Q: The most distinctive residue of this site is an isoleucine on a loop of the target, with parts of all three binding loops of the starting nanobody resting against it. The target is a metallohydrolase of the D-Ala-D-Ala carboxypeptidase family, from Fusobacterium, and its sequence (possibly one domain) is: MKKSYFTVEEISRSEMANKSNIKNIPNRLELHNIETITIPQMNIIREFLGVPIIVNSGYRCKELNRKVGGVYNSKHLEGLAVDGIPKGLNLRECWNKLRDSKYASLLDQCILYEKRGFIHFGFTVGIPRQQFFEK
The binder is a nanobody, numbered sequentially along its chain, and it starts as: QVQLQESGGGLVQAGGSLRLSCAASGTSSSISNMGWYRQAPGKQREWVAGIGYLGNTEYADFVKGRFTISRDNAKNTVFLQMNSLKPEDTAVYYCNRMRGGRPDPGSPWGKGTQVTVSS

Modelled complex:
């Protein structure tokens, strides 16, 4: 069995939280989402893309989400989202490759932030919507 | 292209059970999110239950607690175990690929399997 490419620590890491003295620690339900949904699905996506994905932002507690201007119902609050930067492939090409593959079925929302330089990988405890769009 | 074949329907008395199967063939069927739908004569097709690629499930309120959706990804097969059947469950049952509780656009419907529940 292959090792995980992502850890709870990596998903929860935030420079903004450190600078703002915010404790960005998932509760039991949020941790469950990270371990059973987000990390396993990110591992599949990472394998498919074939390049490292640097986690720019993962889990956000409510205080951190407010600080970074996140919406009140952000999937980051539930531990069900990762903003990531693929290394070694063009960002739009990664987004297109994922959208056009069978692995699109893993994603509730997959948002290309081309000018900001990352992809938002959104997951769900329900049935994924497979929504691919740009912002 | 995905081809879908429903089976396992039949005539059963109220309170009885049936197990429906949906065999999927063709490209990429093994990782699709799947759902069961039903259509009674003169009514619109309605969603019954769904199951995600990783096995997470959702149910319509009118069947919650009586029906169980499951899948065997190695066989590209989805199942609907129907218990405590009522005459109101009489319909043709279909499976299809789904997105967020809705049929995947462009995914063709199969022939369905008739379920008839007598009182």
């Amino acid at each position: 069995m292959k090792k995980s490419y992502f850890t709870v620590e990596e998903i929860s890491r935030s420079e903004m939280a450190n600078k703002s003295n915010i404790k960005n620690i998932p509760n039991r339900l949020e941790l469950h989402n990270i371990e059973t949904i987000t990390i396993p699905q990110m591992n599949i996506i990472r394998e498919f893309l074939g390049v490292p994905i640097i986690v720019n932002s993962g889990y956000r507690c409510k205080e951190l989400n407010r600080k970074v201007g996140g919406v009140y119902n952000s999937k980051h609050l539930e531990g069900l989202a990762v903003d990531g930067i693929p290394k070694g492939l063009n960002l739009r090409e990664c987004w297109n490759k994922l959208r056009d593959s069978k692995y699109a079925s893993l994603l509730d929302q997959c948002i290309l932030y081309e000018k900001r330089g990352f992809i938002h990988f959104g997951f769900t405890v329900g049935i994924p919507r497979q929504q691919f769009f740009e912002k | 292209q995905v081809q879908l074949q429903e089976s396992g329907g039949g005539l059963v008395q109220a309170g009885g059970s049936l197990r429906l199967s949906c065999a999927a063939s063709g490209t990429s069927s093994s990782i699709s999110n799947m759902g069961w739908y039903r259509q009674a004569p003169g009514k619109q097709r309605e969603w019954v239950a769904g199951i995600g690629y990783l096995g997470n499930t959702e149910y319509a309120d009118f069947v919650k607690g009586r029906f169980t959706i499951s899948r065997d990804n190695a066989k590209n097969t989805v199942f609907l175990q129907m218990n405590s059947l009522k005459p109101e469950d009489t319909a043709v049952y279909y499976c299809n690929r789904m997105r967020g509780g809705r049929p995947d656009p462009g995914s063709p419907w199969g022939k369905g399997t008739q379920v008839t529940v007598s009182s």
What does the starting interface look like, and how far can we trust it?

A: Everything here, structures and outcomes alike, is computed; nothing has been measured. In the model, the isoleucine is I127 of the target. The binder's N33 (CDR1), E58 (CDR2) and M98 (CDR3) all rest against it. Around it lie the rest of the target's loop, V125 to Q130, and two helical patches, one with Q41 and I44, the other running from K102 to L106. The binder's Y53 and L54 face the helices, while R99 and G100 lie along the loop. Each trial changes the working design, meaning the best predicted binder so far, and a swap is kept only if the prediction improves.

Q: Start in CDR2, at a polar residue near the target's loop. What does N56M do?

A: Predicted affinity is about the same, so N56 stays. The asparagine side chain hydrogen-bonds to the backbone of the target's V125 and G126. Methionine gives that up and lies against G126 and P128 instead, while the binder's N33 picks up a hydrogen bond to the backbone of P128. Probably the new nonpolar contact roughly pays for the lost polar one.

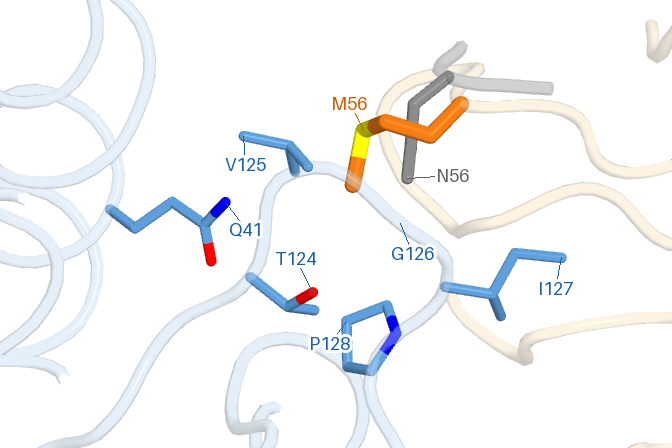
N56M in close-up, with the old side chain in gray, the new one in orange and the target's Q41, T124, V125, G126, I127 and P128 in blue. In every panel, a dashed line is a polar contact in that particular model; the text follows the consensus of the predictions, so the two can differ.

Q: Also in CDR2, Y53 faces the helix that carries the target's L106. What about Y53M?

A: The modelled interface improves, and M53 joins the working design. Tyrosine touches only L106, whereas methionine reaches K102, Y103, S105 and L106. A likely reason is that a flexible, nonpolar chain can settle along the helix more fully than a rigid ring. The binder's E58 also comes to rest on G126.

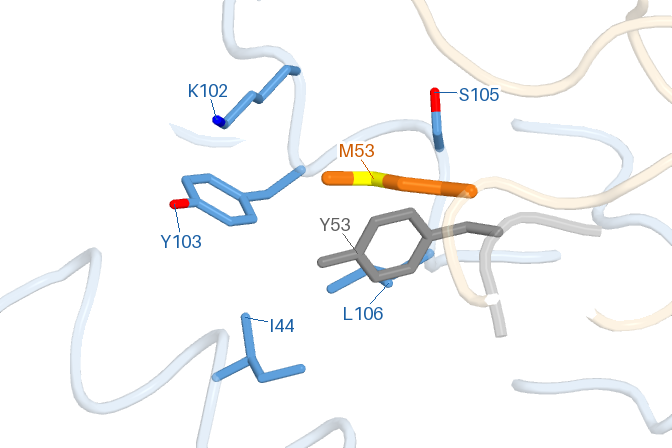
Y53M beside the target's I44, K102, Y103, S105 and L106.

Q: Stay at that position. What if the side chain becomes short and polar, with M53S?

A: This is a far poorer predicted binder, and M53 is retained. The methionine's broad contact with the helix shrinks to a light brush against S105 and L106. Elsewhere, L54 loses its hold on the target's I44. I31 regains contact with K102 and a hydrogen bond from its own backbone to S105, and G100's backbone bond shifts from P128 to R129. Serine is probably just too small to fill the space.

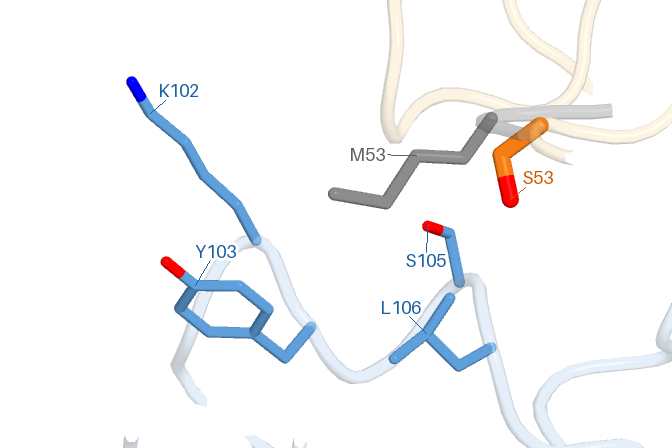
M53S beside the target's K102, Y103, S105 and L106.

Q: Now three swaps at once: S29P and S32G in CDR1, with I51N in CDR2. How does the combination fare?

A: It is predicted to bind worse, so none of the three is carried forward. Position 29 has no steady contact before or after. Position 32 still grazes the target's S105, and position 51 still grazes I127. The binder's S30 even gains contact with K102. The contacts don't explain the loss, and the trial can't say which swap is to blame.

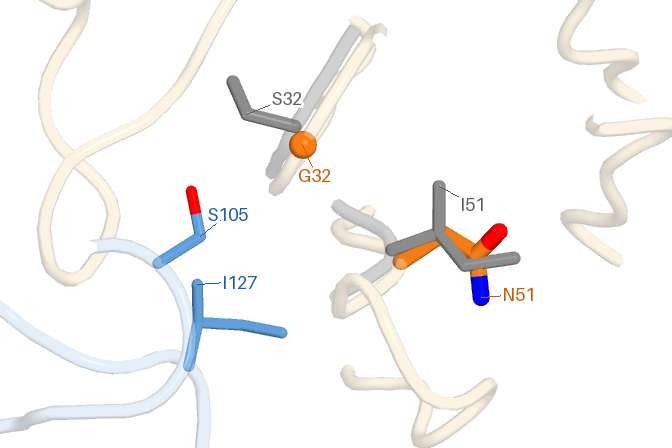
S32G and I51N, with the target's S105 and I127.

Q: Take position 32 alone, then. What does the slightly larger S32T do?

A: Predicted affinity barely moves, and S32 stays. Serine only skims the target's S105, while threonine rests properly against it. The extra methyl group is small, which may be why the added contact brings no clear benefit.

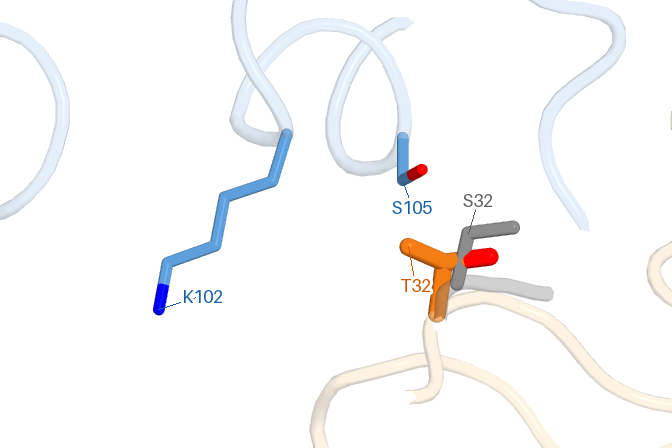
S32T near the target's K102 and S105.

Q: Another set of three: S29F in CDR1, N56I in CDR2 and S107T in CDR3. What happens?

A: The modelled interface deteriorates, and the working design is unchanged. Positions 29 and 107 have no steady contact with the target in either version. At position 56, the asparagine's hydrogen bond to the backbone of G126 gives way to nonpolar contact with the same residue. The backbone bond between the binder's G100 and the target's P128 also disappears. Losing polar pairing may contribute, but the swaps came together, and N56M gave up the asparagine's bond at no clear cost.

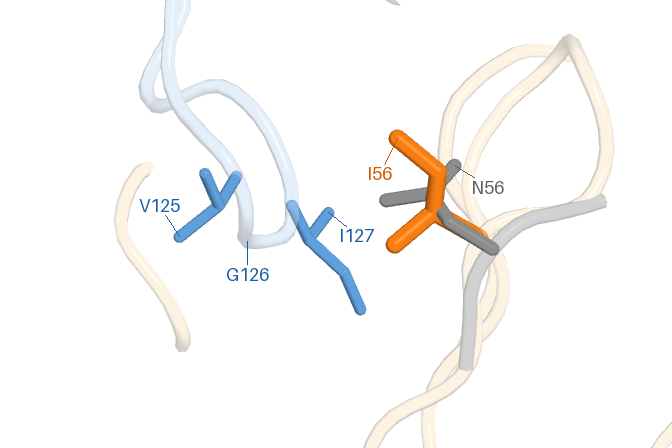
N56I beside the target's V125, G126 and I127.

Q: I51 sits at the start of CDR2, close to the target's I127. What does I51P do by itself?

A: It is predicted to bind far more weakly, so I51 remains. The isoleucine only grazes I127, yet with proline the model no longer settles on a reliable placement, leaving no new contacts to read. Proline restricts the backbone, so the swap may disturb the shape of the loop rather than remove an important contact.

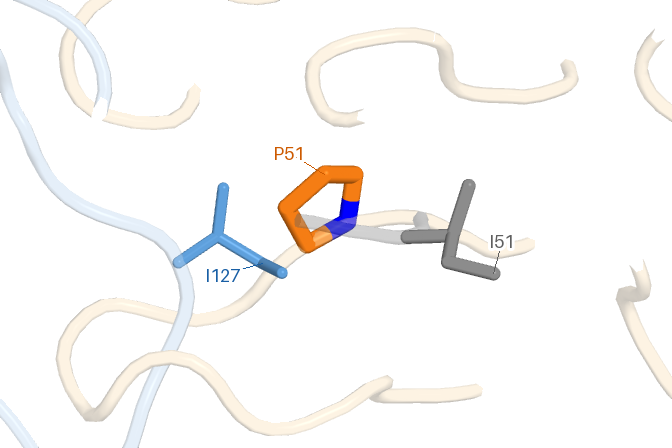
I51P, with the variant laid onto the earlier design's pose, near the target's I127.

Q: Next, N33H in CDR1 with I51V and L54F in CDR2. Does this combination hold up?

A: No, predicted affinity is far lower, and all three original residues stay. In the working design, N33 hydrogen-bonds to the backbone of S105 and to Q130, and rests on I127. L54 sits among Q41, I44 and L106, while I51 skims I127. The variant has no dependable pose, so its contacts can't be compared. Bulkier rings at 33 and 54 may crowd the site, but no single swap can be blamed.

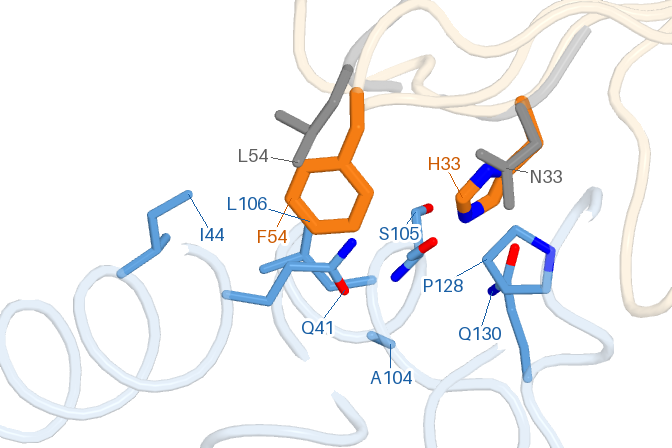
N33H and L54F, with the variant laid onto the earlier design's pose, near the target's Q41, I44, A104, S105, L106, P128 and Q130.

Q: What about S28V and S32G in CDR1 together with M98I in CDR3?

A: This is a better predicted binder, and all three swaps are carried forward. I98 rests on the target's I127 just as M98 did, position 28 has no steady contact, and G32 still only grazes S105. S30 gains contact with K102, but it did so in the earlier trial containing S32G too, and that one was predicted to bind worse. The contacts therefore don't account for the gain, and the credit can't be divided among the three.

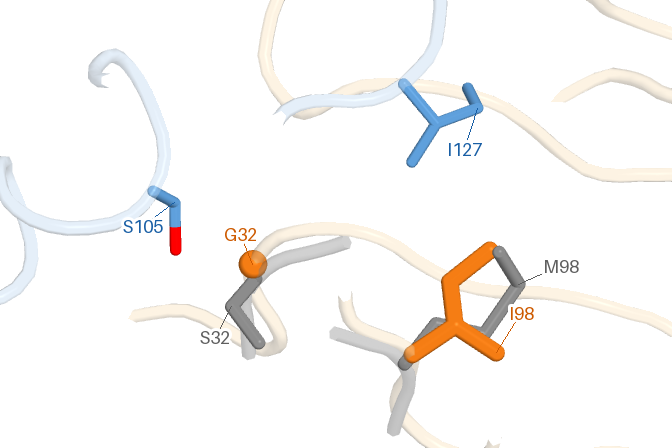
S32G and M98I, with the target's S105 and I127.

Q: Further along CDR3, what does G106N do?

A: Predicted affinity stays level, and G106 is kept. Neither residue has a steady contact with the target. A polar side chain that meets nothing across the interface would be expected to change little.

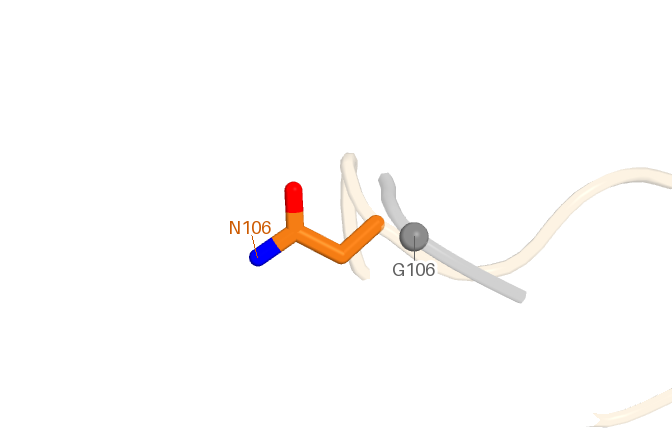
G106N, with no target residue close enough to be drawn.

Q: G101 lies nearer the middle of CDR3. What if it gains a long, charged side chain, with G101R?

A: The swap is predicted to bind more tightly, and R101 joins the working design. Contacts don't explain why. Glycine grazes the target's I127, while arginine has no steady contact at all. Meanwhile M53 loses Y103, and E58 loses G126. The benefit could come from the binder's own loop, but the model doesn't show that directly.

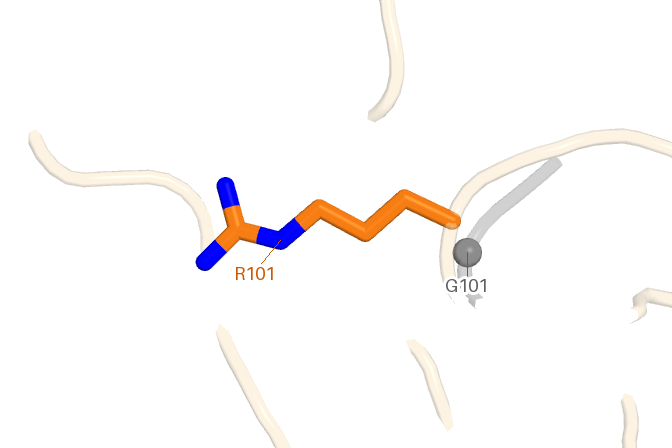
G101R, with no target residue close enough to be drawn.

Q: L54F was part of an earlier combination. What does it do alone?

A: It is predicted to bind more weakly, so L54 stays. Leucine nestles among the target's Q41, I44 and L106, whereas phenylalanine keeps only L106. Its neighbour M53 gives up L106 and moves onto K102. The likely reason is shape: both side chains are nonpolar, but the larger, flat ring seems to suit this spot less well.

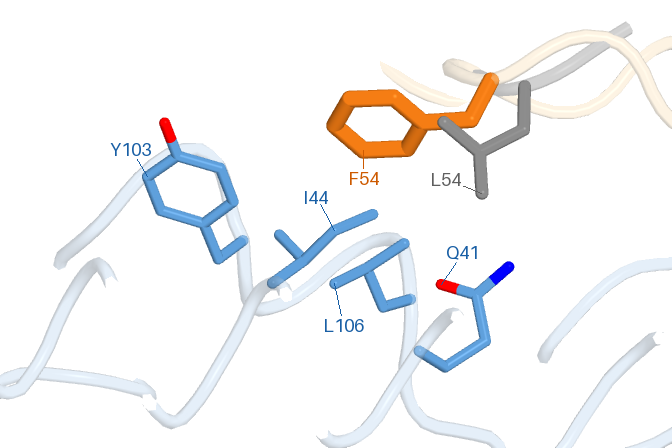
L54F beside the target's Q41, I44, Y103 and L106.

Q: R99 in CDR3 reaches toward the end of the target's loop. What does R99G do?

A: Predicted affinity falls steeply, and the arginine is kept. R99 lies along the target's R129 and Q130, while glycine merely touches I127 in passing. With no side chain, glycine can't cover that end of the loop, which probably accounts for much of the loss.

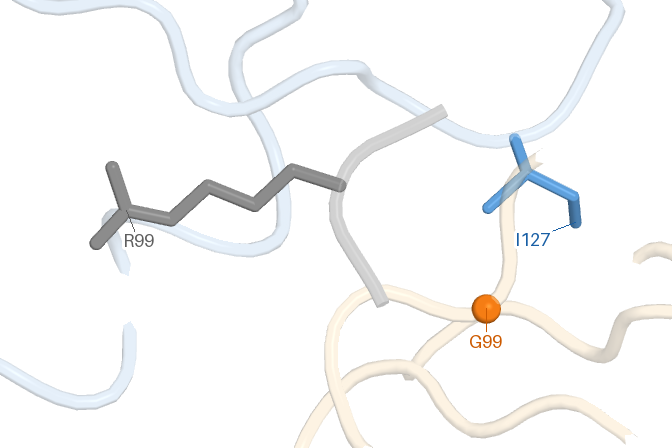
R99G, with the old binder laid onto the new pose, near the target's I127.

Q: Back to position 51, this time with a long, positively charged residue: I51R?

A: This is a poorer predicted binder, and isoleucine stays. Both residues only graze the target's I127. N56 gains a hydrogen bond to the backbone of V125, and E58 regains G126, so the listed contacts don't explain the drop. One possibility is that a charged chain is poorly placed beside a nonpolar isoleucine.

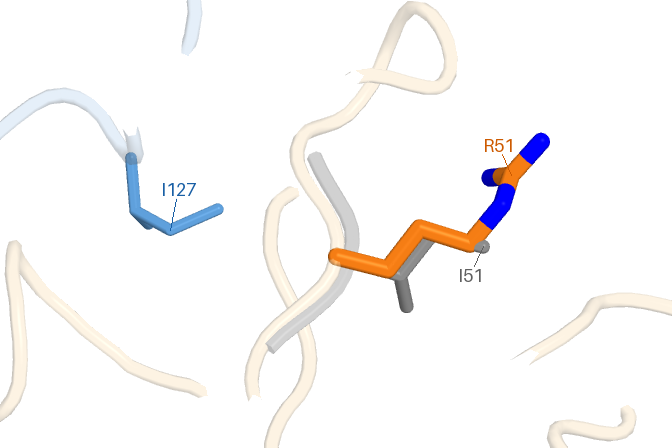
I51R near the target's I127.

Q: What about larger side chains at three positions together: G52L and E58Y in CDR2, with G100Y in CDR3?

A: The modelled interface deteriorates badly, and the working design keeps all three original residues. There, E58 hydrogen-bonds to the backbone of I127 and rests on its side chain, G100 pairs backbone to backbone with P128, and G52 grazes I127. The variant has no trustworthy pose. Added bulk may be what the site can't take, but the trial doesn't show which swap matters most.

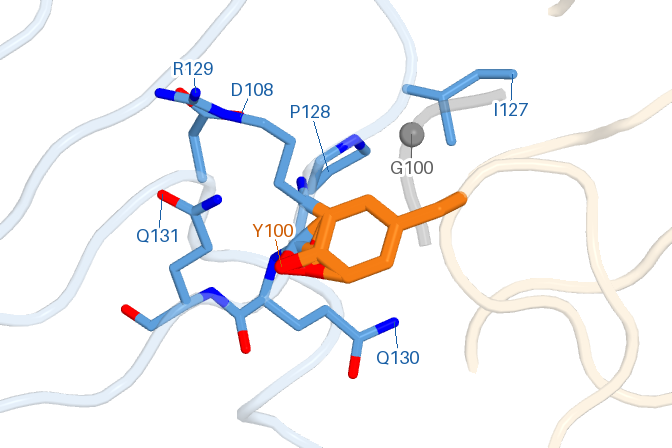
G100Y near the target's D108, I127, P128, R129, Q130 and Q131.

Q: And S30R, in CDR1 near the target's K102?

A: Predicted affinity is much the same, so S30 stays. Serine rests on K102, but arginine has no steady contact, perhaps because two positive charges repel. M53 regains Y103, which may help offset the loss.

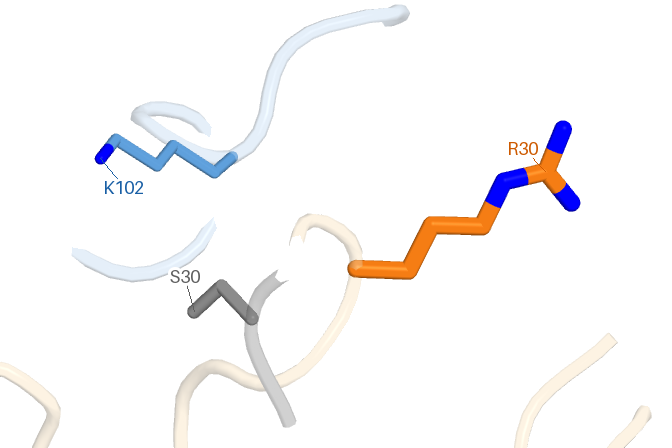
S30R near the target's K102.

Q: Where does that leave the working design?

A: It carries S28V, S32G, Y53M, M98I and G101R, and is a far better predicted binder than the start, with a confident modelled interface. This is the overall best: QVQLQESGGGLVQAGGSLRLSCAASGTVSSIGNMGWYRQAPGKQREWVAGIGMLGNTEYADFVKGRFTISRDNAKNTVFLQMNSLKPEDTAVYYCNRIRGRRPDPGSPWGKGTQVTVSS

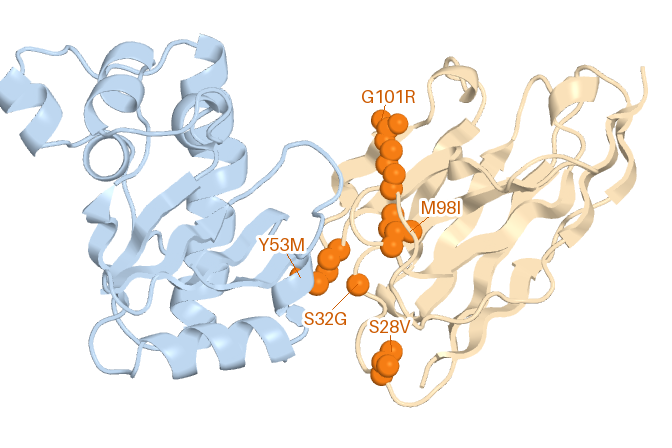
The whole final complex, with the target in pale blue, the binder in pale orange and the side chains that differ from the start as orange spheres.

Q: So what does this target want from a binder?

A: The predictions favor a nonpolar centre held in place by polar contacts. Around the target's I127, they favor a nonpolar residue at 98, where isoleucine replaced methionine as part of a group, and isoleucine at 51, where proline and arginine each do worse. N33 and E58 combine contact with I127 and hydrogen bonds, but they were changed only in combinations, so their individual importance is unproven.

Against the helices, position 53 wants a long, flexible, nonpolar side chain: methionine beats tyrosine, and serine is far worse. Position 54 wants leucine rather than phenylalanine. Along the loop, R99 needs its long side chain, and glycine there is best avoided. Position 56 is more tolerant, since methionine matches asparagine. G100 offers a backbone bond to P128, though its replacement was tested only alongside others.

Contact isn't everything, either. R101 helps without touching the target steadily, so a residue at the edge of the interface can still be worth testing.